The starting design is a 68-residue minibinder that lays two helices and an N-terminal loop against a mostly helical face of a STAS domain-containing protein from Leptospira. Nothing here was measured in an experiment: both the structures and the effects on binding are computational predictions.

Target sequence: MEISKEDYSVETEKNRGRIKISGTLRLLNVDEYDPIISAIETVLDNSGRGKAVIDIKNLDFLNSAGIASLSRFVAVYDKKNFRNVEIKGNKNRYWQIAFLENVKKLRSEIQTSLE

Starting design: SWDSPAGQKKLLEAFEVWTKAMADPSIPESKRDKINAAMIDALVRVADGEDAEELFSDFIKEAKEILS

Here is the predicted structure of the unmutated complex.
Amino acid sequence: MEISKEDYSVETEKNRGRIKISGTLRLLNVDEYDPIISAIETVLDNSGRGKAVIDIKNLDFLNSAGIASLSRFVAVYDKKNFRNVEIKGNKNRYWQIAFLENVKKLRSEIQTSLE
Amino acid sequence: SWDSPAGQKKLLEAFEVWTKAMADPSIPESKRDKINAAMIDALVRVADGEDAEELFSDFIKEAKEILS
Repeated sequence: MEISKEDYSVETEKNRGRIKISGTLRLLNVDEYDPIISAIETVLDNSGRGKAVIDIKNLDFLNSAGIASLSRFVAVYDKKNFRNVEIKGNKNRYWQIAFLENVKKLRSEIQTSLE
Repeated sequence: SWDSPAGQKKLLEAFEVWTKAMADPSIPESKRDKINAAMIDALVRVADGEDAEELFSDFIKEAKEILS
């Protein structure tokens, strides 16, 4: 487990190319999301051309700073190619449905699933 | 355009509006769909090189009109 706080957690399985983000994320500003963005980037970099999974199914809430940070990361992380990346979301959270639509439009090669 | 301070500020402001709308169950799904479509259009155009400050400002104005 890489980050564990009272209200949220970020868990990485680097040897499986997997990162799970859970709970309620309402950090004050975009800069406070840098450790979380770094954890995602590390998992993607270490998976090389293998499959990487970003699992947000148990991420109940993500504030505007968090969504902005993730969206910019998706737009900027161009050089590392998303062709073997899947983001797993929760069909019962409309913001995740909407967010994953945005992600696919930014990077059409990213796979998304809703469960 | 993502890198300019003005663009980054408007990106955050745009997502503040978007997040409130997506999380509010009192807003009809048809309006939330329209707001998300507007955000998608802005994000894609900024990613293609158009001006972030302008496009996210336009999104904010459109989203507020949809919600009014």

The binder's loop meets target Arg72 and Ala75. Helix 1 runs along the target's Ser64 to Ser71 stretch and reaches Tyr94, Trp95, Ala98 and Phe99, while helix 2 follows the target from Tyr94 to Leu106. Each mutant is built on, and compared with, the best design so far, called the incumbent.

## Mutant 1: F15A

Q: What does F15A, a cut from aromatic ring to methyl group in helix 1, do?

A: It outperforms the start by a wide margin in silico and becomes the incumbent. Phe15 lies against target Ile67, Ala68 and Ser71. Ala15 keeps the first two and trades Ser71 for Ser64, and the backbone of binder Ile40 gains a hydrogen bond to target Asn102. The smaller side chain probably lets the helices settle closer to the target.

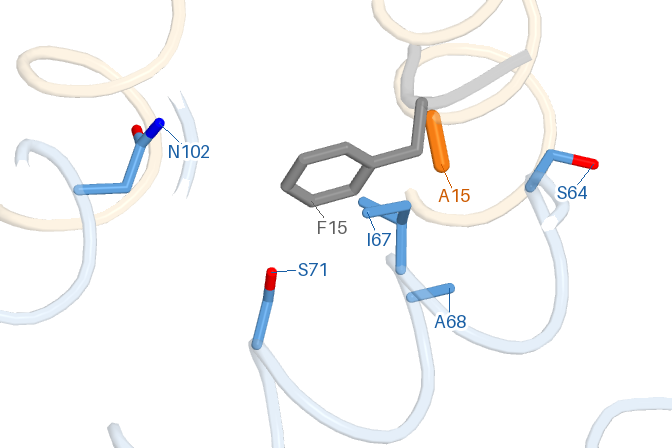
F15A near target Ser64, Ile67, Ala68, Ser71 and Asn102, with the old side chain gray, the new one orange and target residues blue. Only one of the repeated predictions is pictured each time, with dashes for its possible hydrogen bonds; the discussion ignores those that don't recur across predictions.

## Mutant 2: W2F, T19L, A47V

Q: How do W2F in the loop, T19L in helix 1 and A47V in helix 2 fare together?

A: They underperform in silico and are dropped. Leu19 turns glancing contacts into packing against target Asn63 and Trp95, and Val47 reaches target Ala75. However, Phe2 lacks the tryptophan's contact with target Val76, and binder Ile40 loses its hydrogen bond. No single change can be blamed.

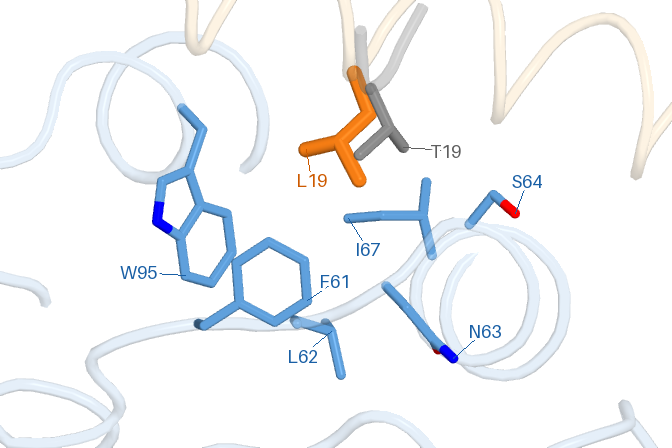
T19L among target Phe61, Asn63, Ser64, Ile67 and Trp95.

## Mutant 3: R32L

Q: What happens when R32L removes a positive charge from helix 2?

A: The mutant underperforms in silico, so the incumbent stays. Leucine rests on target Tyr94 as arginine does, but the bond from binder Ile40 to target Asn102 disappears. The local contacts offer no clear explanation.

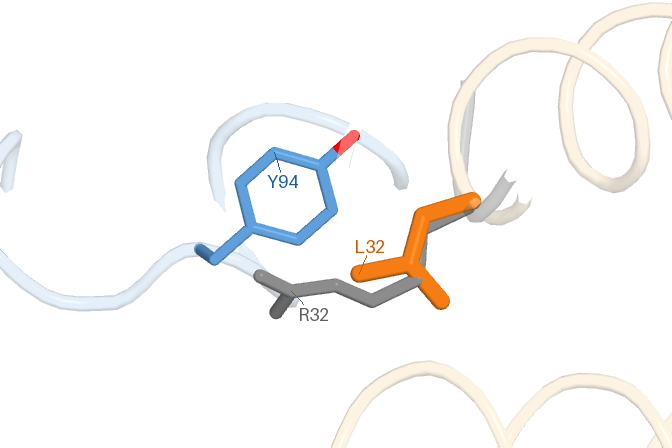
R32L beside target Tyr94.

## Mutant 4: E16N, M22F, N36R

Q: What about E16N and M22F in helix 1, with N36R in helix 2?

A: This set underperforms heavily in silico and is discarded, with no reliable placement on the target. In the incumbent, Glu16 touches target Ser64, Met22 nestles among target Tyr94, Trp95 and Ala98, and Asn36 hydrogen-bonds to target Glu101, Asn102 and the Ala98 backbone. A rigid ring and a long arginine may fit these spots poorly, though the three effects cannot be separated.

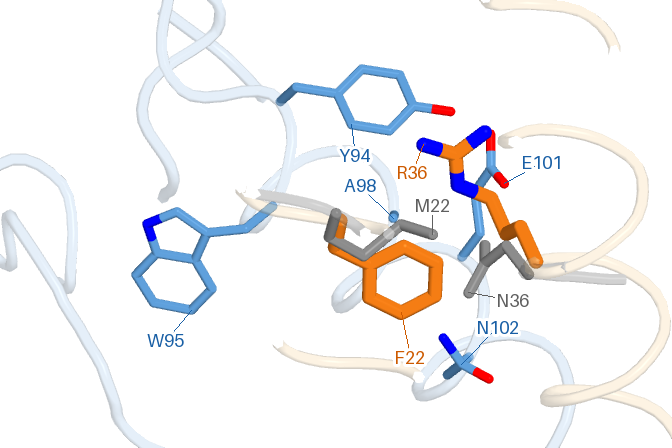
N36R and M22F overlaid on the earlier design's pose, with target Tyr94, Trp95, Ala98, Glu101 and Asn102.

## Mutant 5: L12Y, A15I, I40T

Q: How does the design respond to L12Y and A15I in helix 1, plus I40T in helix 2?

A: It greatly underperforms in silico, and none of the changes is kept. Its position on the target becomes uncertain. Leu12 and Ala15 normally face target Ser64, Ala65, Ile67 and Ala68, where extra bulk may not fit. Threonine also offers less nonpolar surface than Ile40, which lies against target Glu101, Asn102 and Lys105. Any of these could contribute.

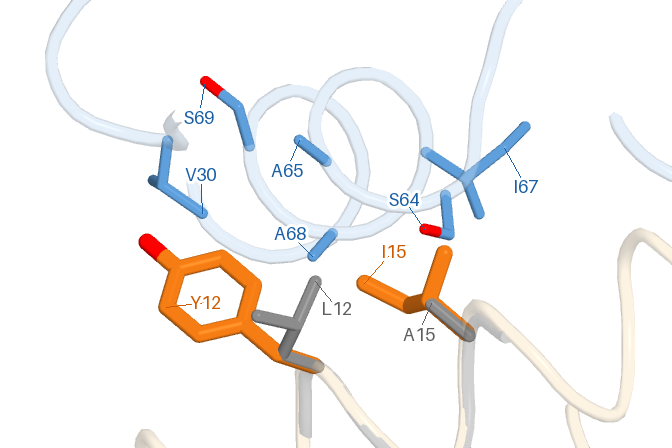
L12Y and A15I overlaid on the earlier design's pose, with target Ser64, Ala65, Ile67 and Ala68.

## Mutant 6: L12F

Q: What does L12F, an aromatic substitution in helix 1, do alone?

A: In silico it underperforms by a large margin, and Leu12 stays. Leucine contacts target Ser64 and Ala65, whereas phenylalanine keeps only Ala65, and binder Ile40 loses its hydrogen bond. Against such small target side chains, a ring may prop the helix away from the surface.

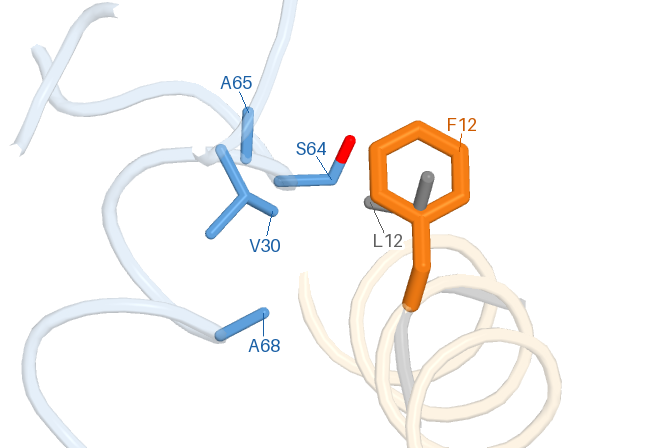
L12F near target Val30, Ser64, Ala65 and Ala68.

## Mutant 7: L43Q

Q: What follows when L43Q puts an amide into helix 2?

A: The mutant underperforms severely in silico and is set aside. Leu43 sits against target Asn102 and Leu106, but with glutamine no dependable bound arrangement emerges. Losing the nonpolar contact between the two leucines is a plausible cause.

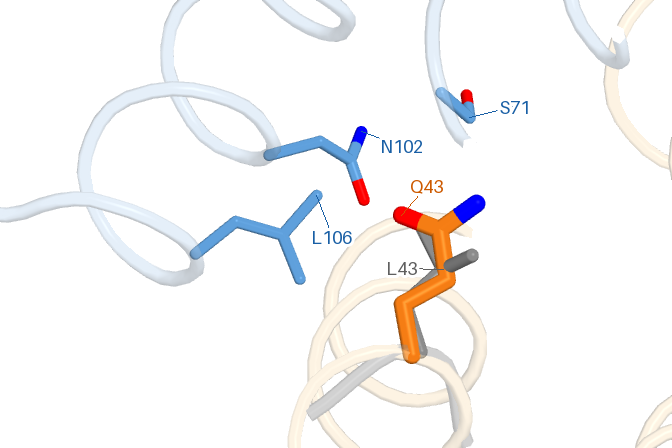
L43Q overlaid on the earlier design's pose, with target Ser71, Asn102 and Leu106.

## Mutant 8: A15N

Q: How does A15N in helix 1 compare with the incumbent?

A: It underperforms sharply in silico, so Ala15 remains. The methyl group fits among target Ser64, Ile67 and Ala68, while the asparagine version cannot be placed with confidence. A larger, polar group probably crowds this spot and is costly to shield from water.

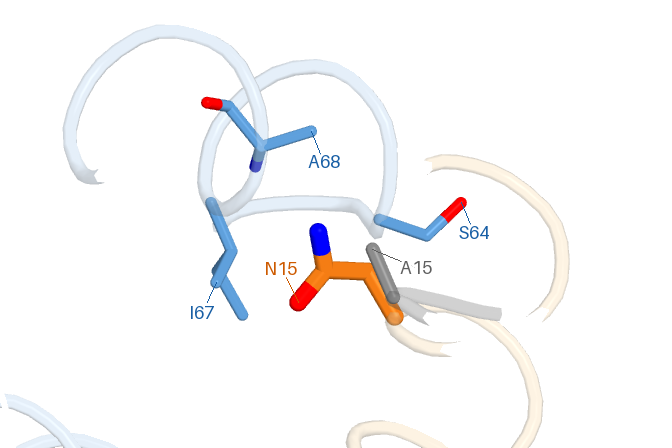
A15N with target Ser64, Ile67 and Ala68.

## Mutant 9: D33K

Q: What comes of D33K, a charge reversal in helix 2?

A: It outperforms the incumbent in silico and is carried forward alongside F15A. Asp33 hydrogen-bonds to target Tyr94, which Lys33 only grazes, and binder Ile40 loses its bond to target Asn102. Neither bond appears essential, then. The contacts do not explain the gain, although a better charge balance on this acidic binder is one possibility.

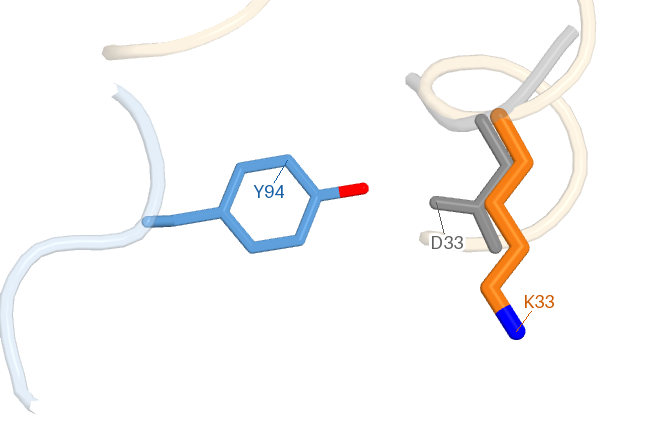
D33K beside target Tyr94.

## Mutant 10: M22L

Q: Does M22L, an exchange of nonpolar side chains in helix 1, matter?

A: Yes, it underperforms greatly in silico, and Met22 is retained. Methionine lies against target Tyr94, Trp95 and Ala98, while leucine merely brushes target Tyr94 and Asn102. Contacts shift elsewhere too: binder Trp18 trades target Ala98 for Asn102, Thr19 gains target Ser64 and Ile67, Ala15 loses target Ile67, and Trp2 loses target Ala75. The flexible, unbranched methionine seems to fit where a branched chain cannot.

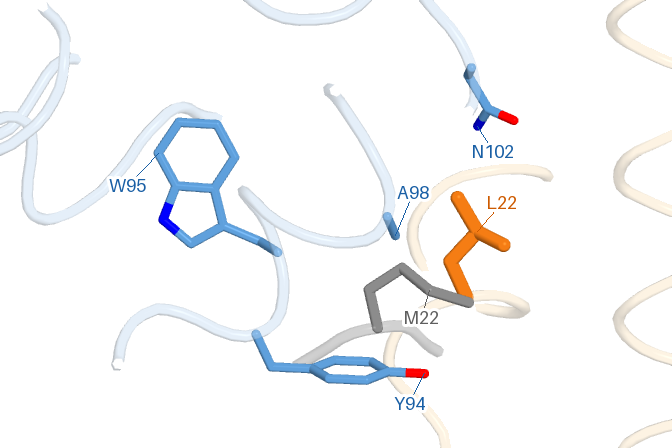
M22L among target Tyr94, Trp95, Ala98 and Asn102.

## Mutant 11: W18F

Q: What if W18F gives helix 1 a smaller aromatic ring?

A: The result strongly underperforms in silico and is not kept. Trp18 spans target Ile67, Ala98 and Phe99. Phenylalanine misses Phe99, and binder Asn36 loses its hydrogen bond to the target's Ala98 backbone. This hydrophobic patch appears to need the reach of the full indole.

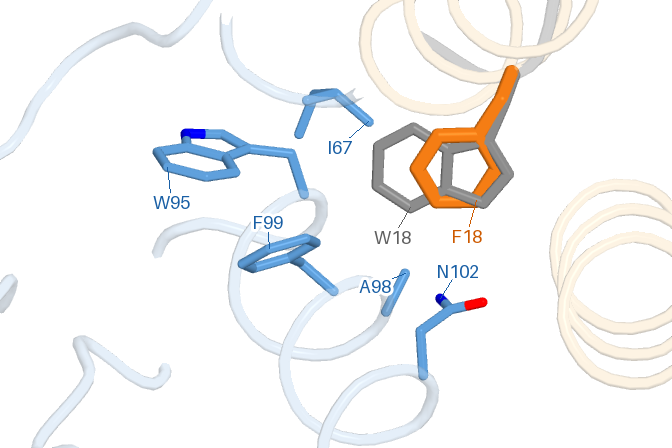
W18F with target Ile67, Trp95, Ala98, Phe99 and Asn102.

## Mutant 12: D3P, A15S, K33I

Q: How do D3P in the loop, A15S in helix 1 and K33I in helix 2 combine?

A: They underperform by a wide margin in silico, leaving the incumbent in place. Pro3 gives up the salt bridge between Asp3 and target Arg72. Ser15 keeps the same neighbours as alanine, and Ile33, like lysine, only skims target Tyr94. The missing charge pair is the visible loss, but a buried hydroxyl at position 15 could also hurt.

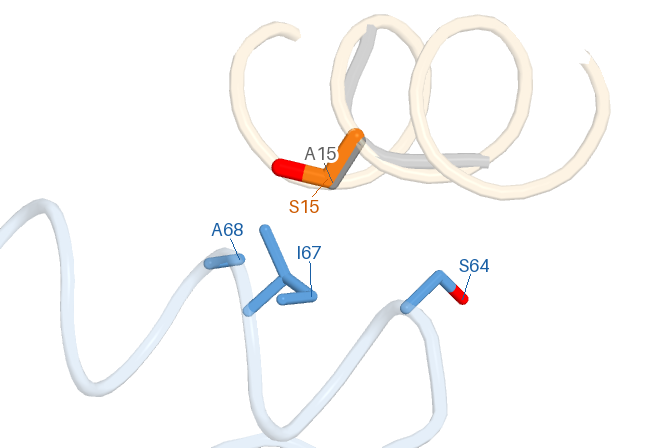
A15S with target Ser64, Ile67 and Ala68.

## Mutant 13: A15E, R32F, K33I

Q: What is the effect of A15E in helix 1 with R32F and K33I in helix 2?

A: The trio underperforms drastically in silico and is dropped. No trustworthy complex is predicted, so new contacts cannot be read. Glutamate would push a charge into the snug site by target Ile67 and Ala68, a likely problem, but the two changes near target Tyr94 may share the blame.

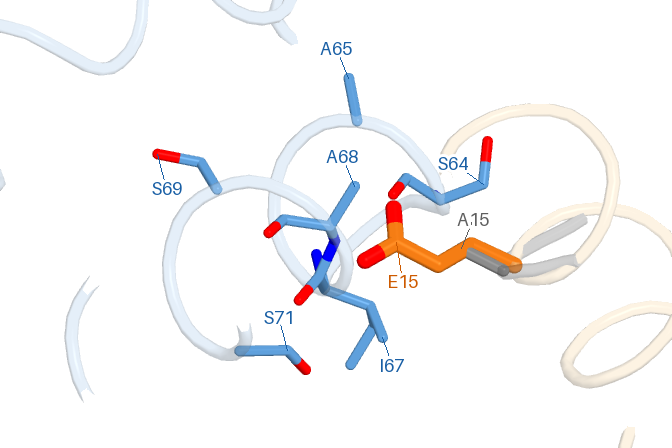
A15E overlaid on the earlier design's pose, with target Ser64, Ile67, Ala68 and Ser71.

## Mutant 14: W2F, A23N, R32L

Q: What happens with W2F in the loop, A23N in helix 1 and R32L in helix 2?

A: This mutant outperforms the incumbent in silico, and all three changes carry forward. Phe2 keeps the tryptophan's contacts with target Arg72, Ala75 and Val76 and adds a backbone hydrogen bond to Arg72. Ala23 has no lasting contact, whereas Asn23 reaches target Phe61 and Trp95. Leu32 stays on target Tyr94, joined by binder Glu29, and binder Thr19 settles against target Phe61 and Ser64.

The broader footprint may explain the gain. Since R32L alone and W2F in other company underperform on an earlier incumbent, the credit belongs to the combination.

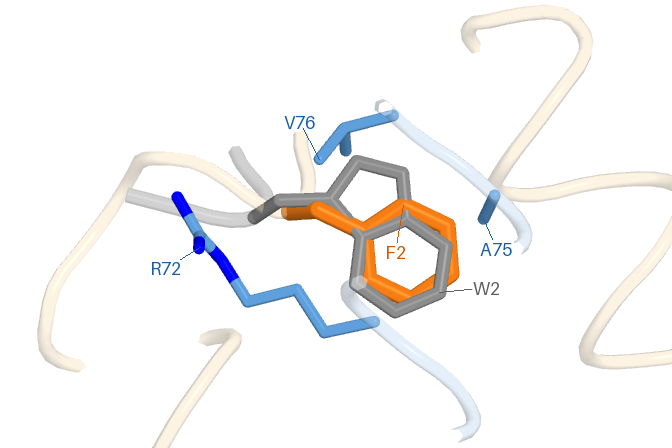
W2F against target Arg72, Ala75 and Val76.

## Mutant 15: L11V, E16L, A47V

Q: Where do L11V and E16L in helix 1, with A47V in helix 2, lead?

A: They underperform in silico and are left behind. Val11 still meets target Ala68, and Leu16 still meets target Ser64. Val47 firms up alanine's faint contact with target Ala75, but binder Phe2 loses target Val76. Both mutants containing A47V lose that contact, hinting that valine disturbs the loop, though neither isolates it.

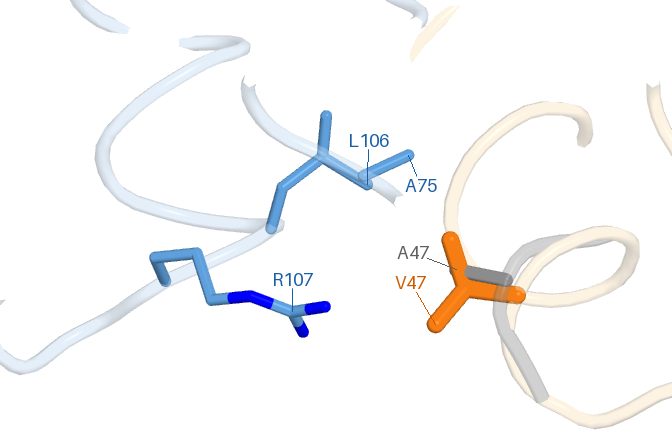
A47V near target Ala75, Leu106 and Arg107.

## Mutant 16: L43D

Q: How does L43D, which adds a negative charge to helix 2, fare?

A: It underperforms in silico, so Leu43 stays. Aspartate keeps the contacts with target Asn102 and Leu106 and adds a hydrogen bond to Asn102. Meanwhile, binder Asn36 loses its own bond to that residue, and Thr19 loses target Phe61. As with glutamine, a polar group seems a poorer partner for target Leu106.

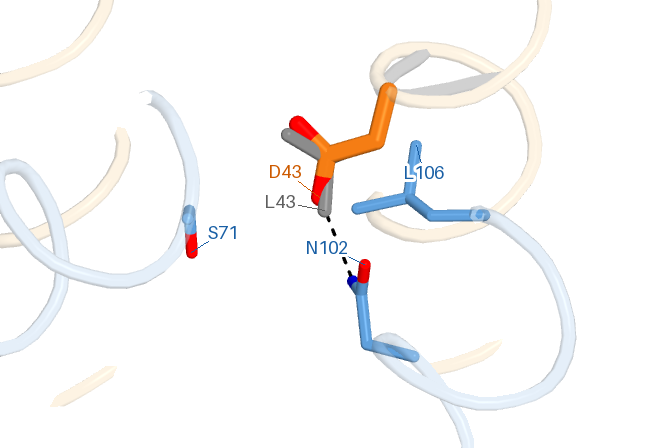
L43D with target Ser71, Asn102 and Leu106.

## Mutant 17: A52G

Q: What does A52G in helix 3 do?

A: It roughly matches the incumbent in silico and is not adopted. Neither residue makes lasting contact with the target, which fits the neutral result. Binder Trp18 picks up target Trp95 without evident benefit.

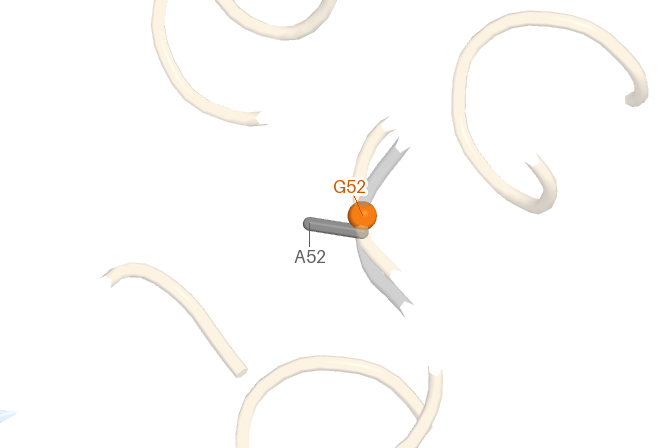
A52G, with no target residue close enough to draw.

## What this target wants

The best design is mutant 14, which carries W2F, F15A, A23N, R32L and D33K. It far outperforms the start in silico, and its interface is predicted with confidence.

Final design: SFDSPAGQKKLLEAAEVWTKAMNDPSIPESKLKKINAAMIDALVRVADGEDAEELFSDFIKEAKEILS

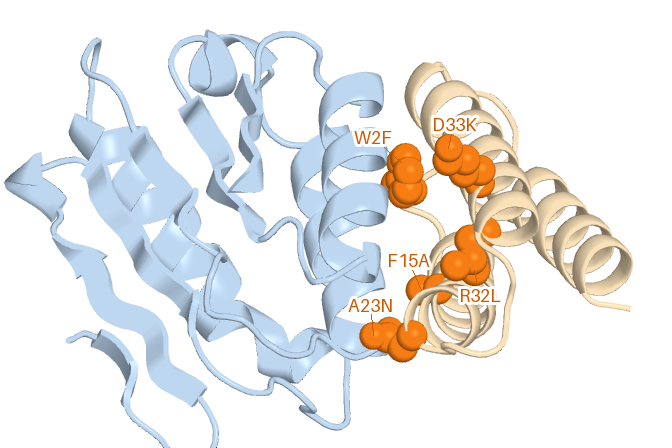
The final complex, with the target pale blue, the binder pale orange and side chains that differ from the start as orange spheres.

The predictions favor a close fit along the target's Ser64 to Ala68 stretch, with alanine at binder position 15 and leucine at 12. Larger or polar residues at 15 and rings at 12 are best avoided. The hydrophobic surface formed by target Ile67, Tyr94, Trp95, Ala98 and Phe99 favors a broad Trp18 and a flexible Met22, and even conservative substitutions there carry a large predicted cost.

On helix 2, the models prefer nonpolar Leu43 against target Leu106 over an amide or an acid, and lysine over aspartate at 33. The best design also keeps Asn36 as a hydrogen-bonding hub, Ile40 as a nonpolar contact and Asp3 paired with target Arg72, while Phe2, Asn23 and Leu32 cover the edges. Those positions change only in groups, so their individual value is less certain. Overall, the predictions favor matching each side chain's size and shape to its site over simply adding bulk or hydrogen bonds.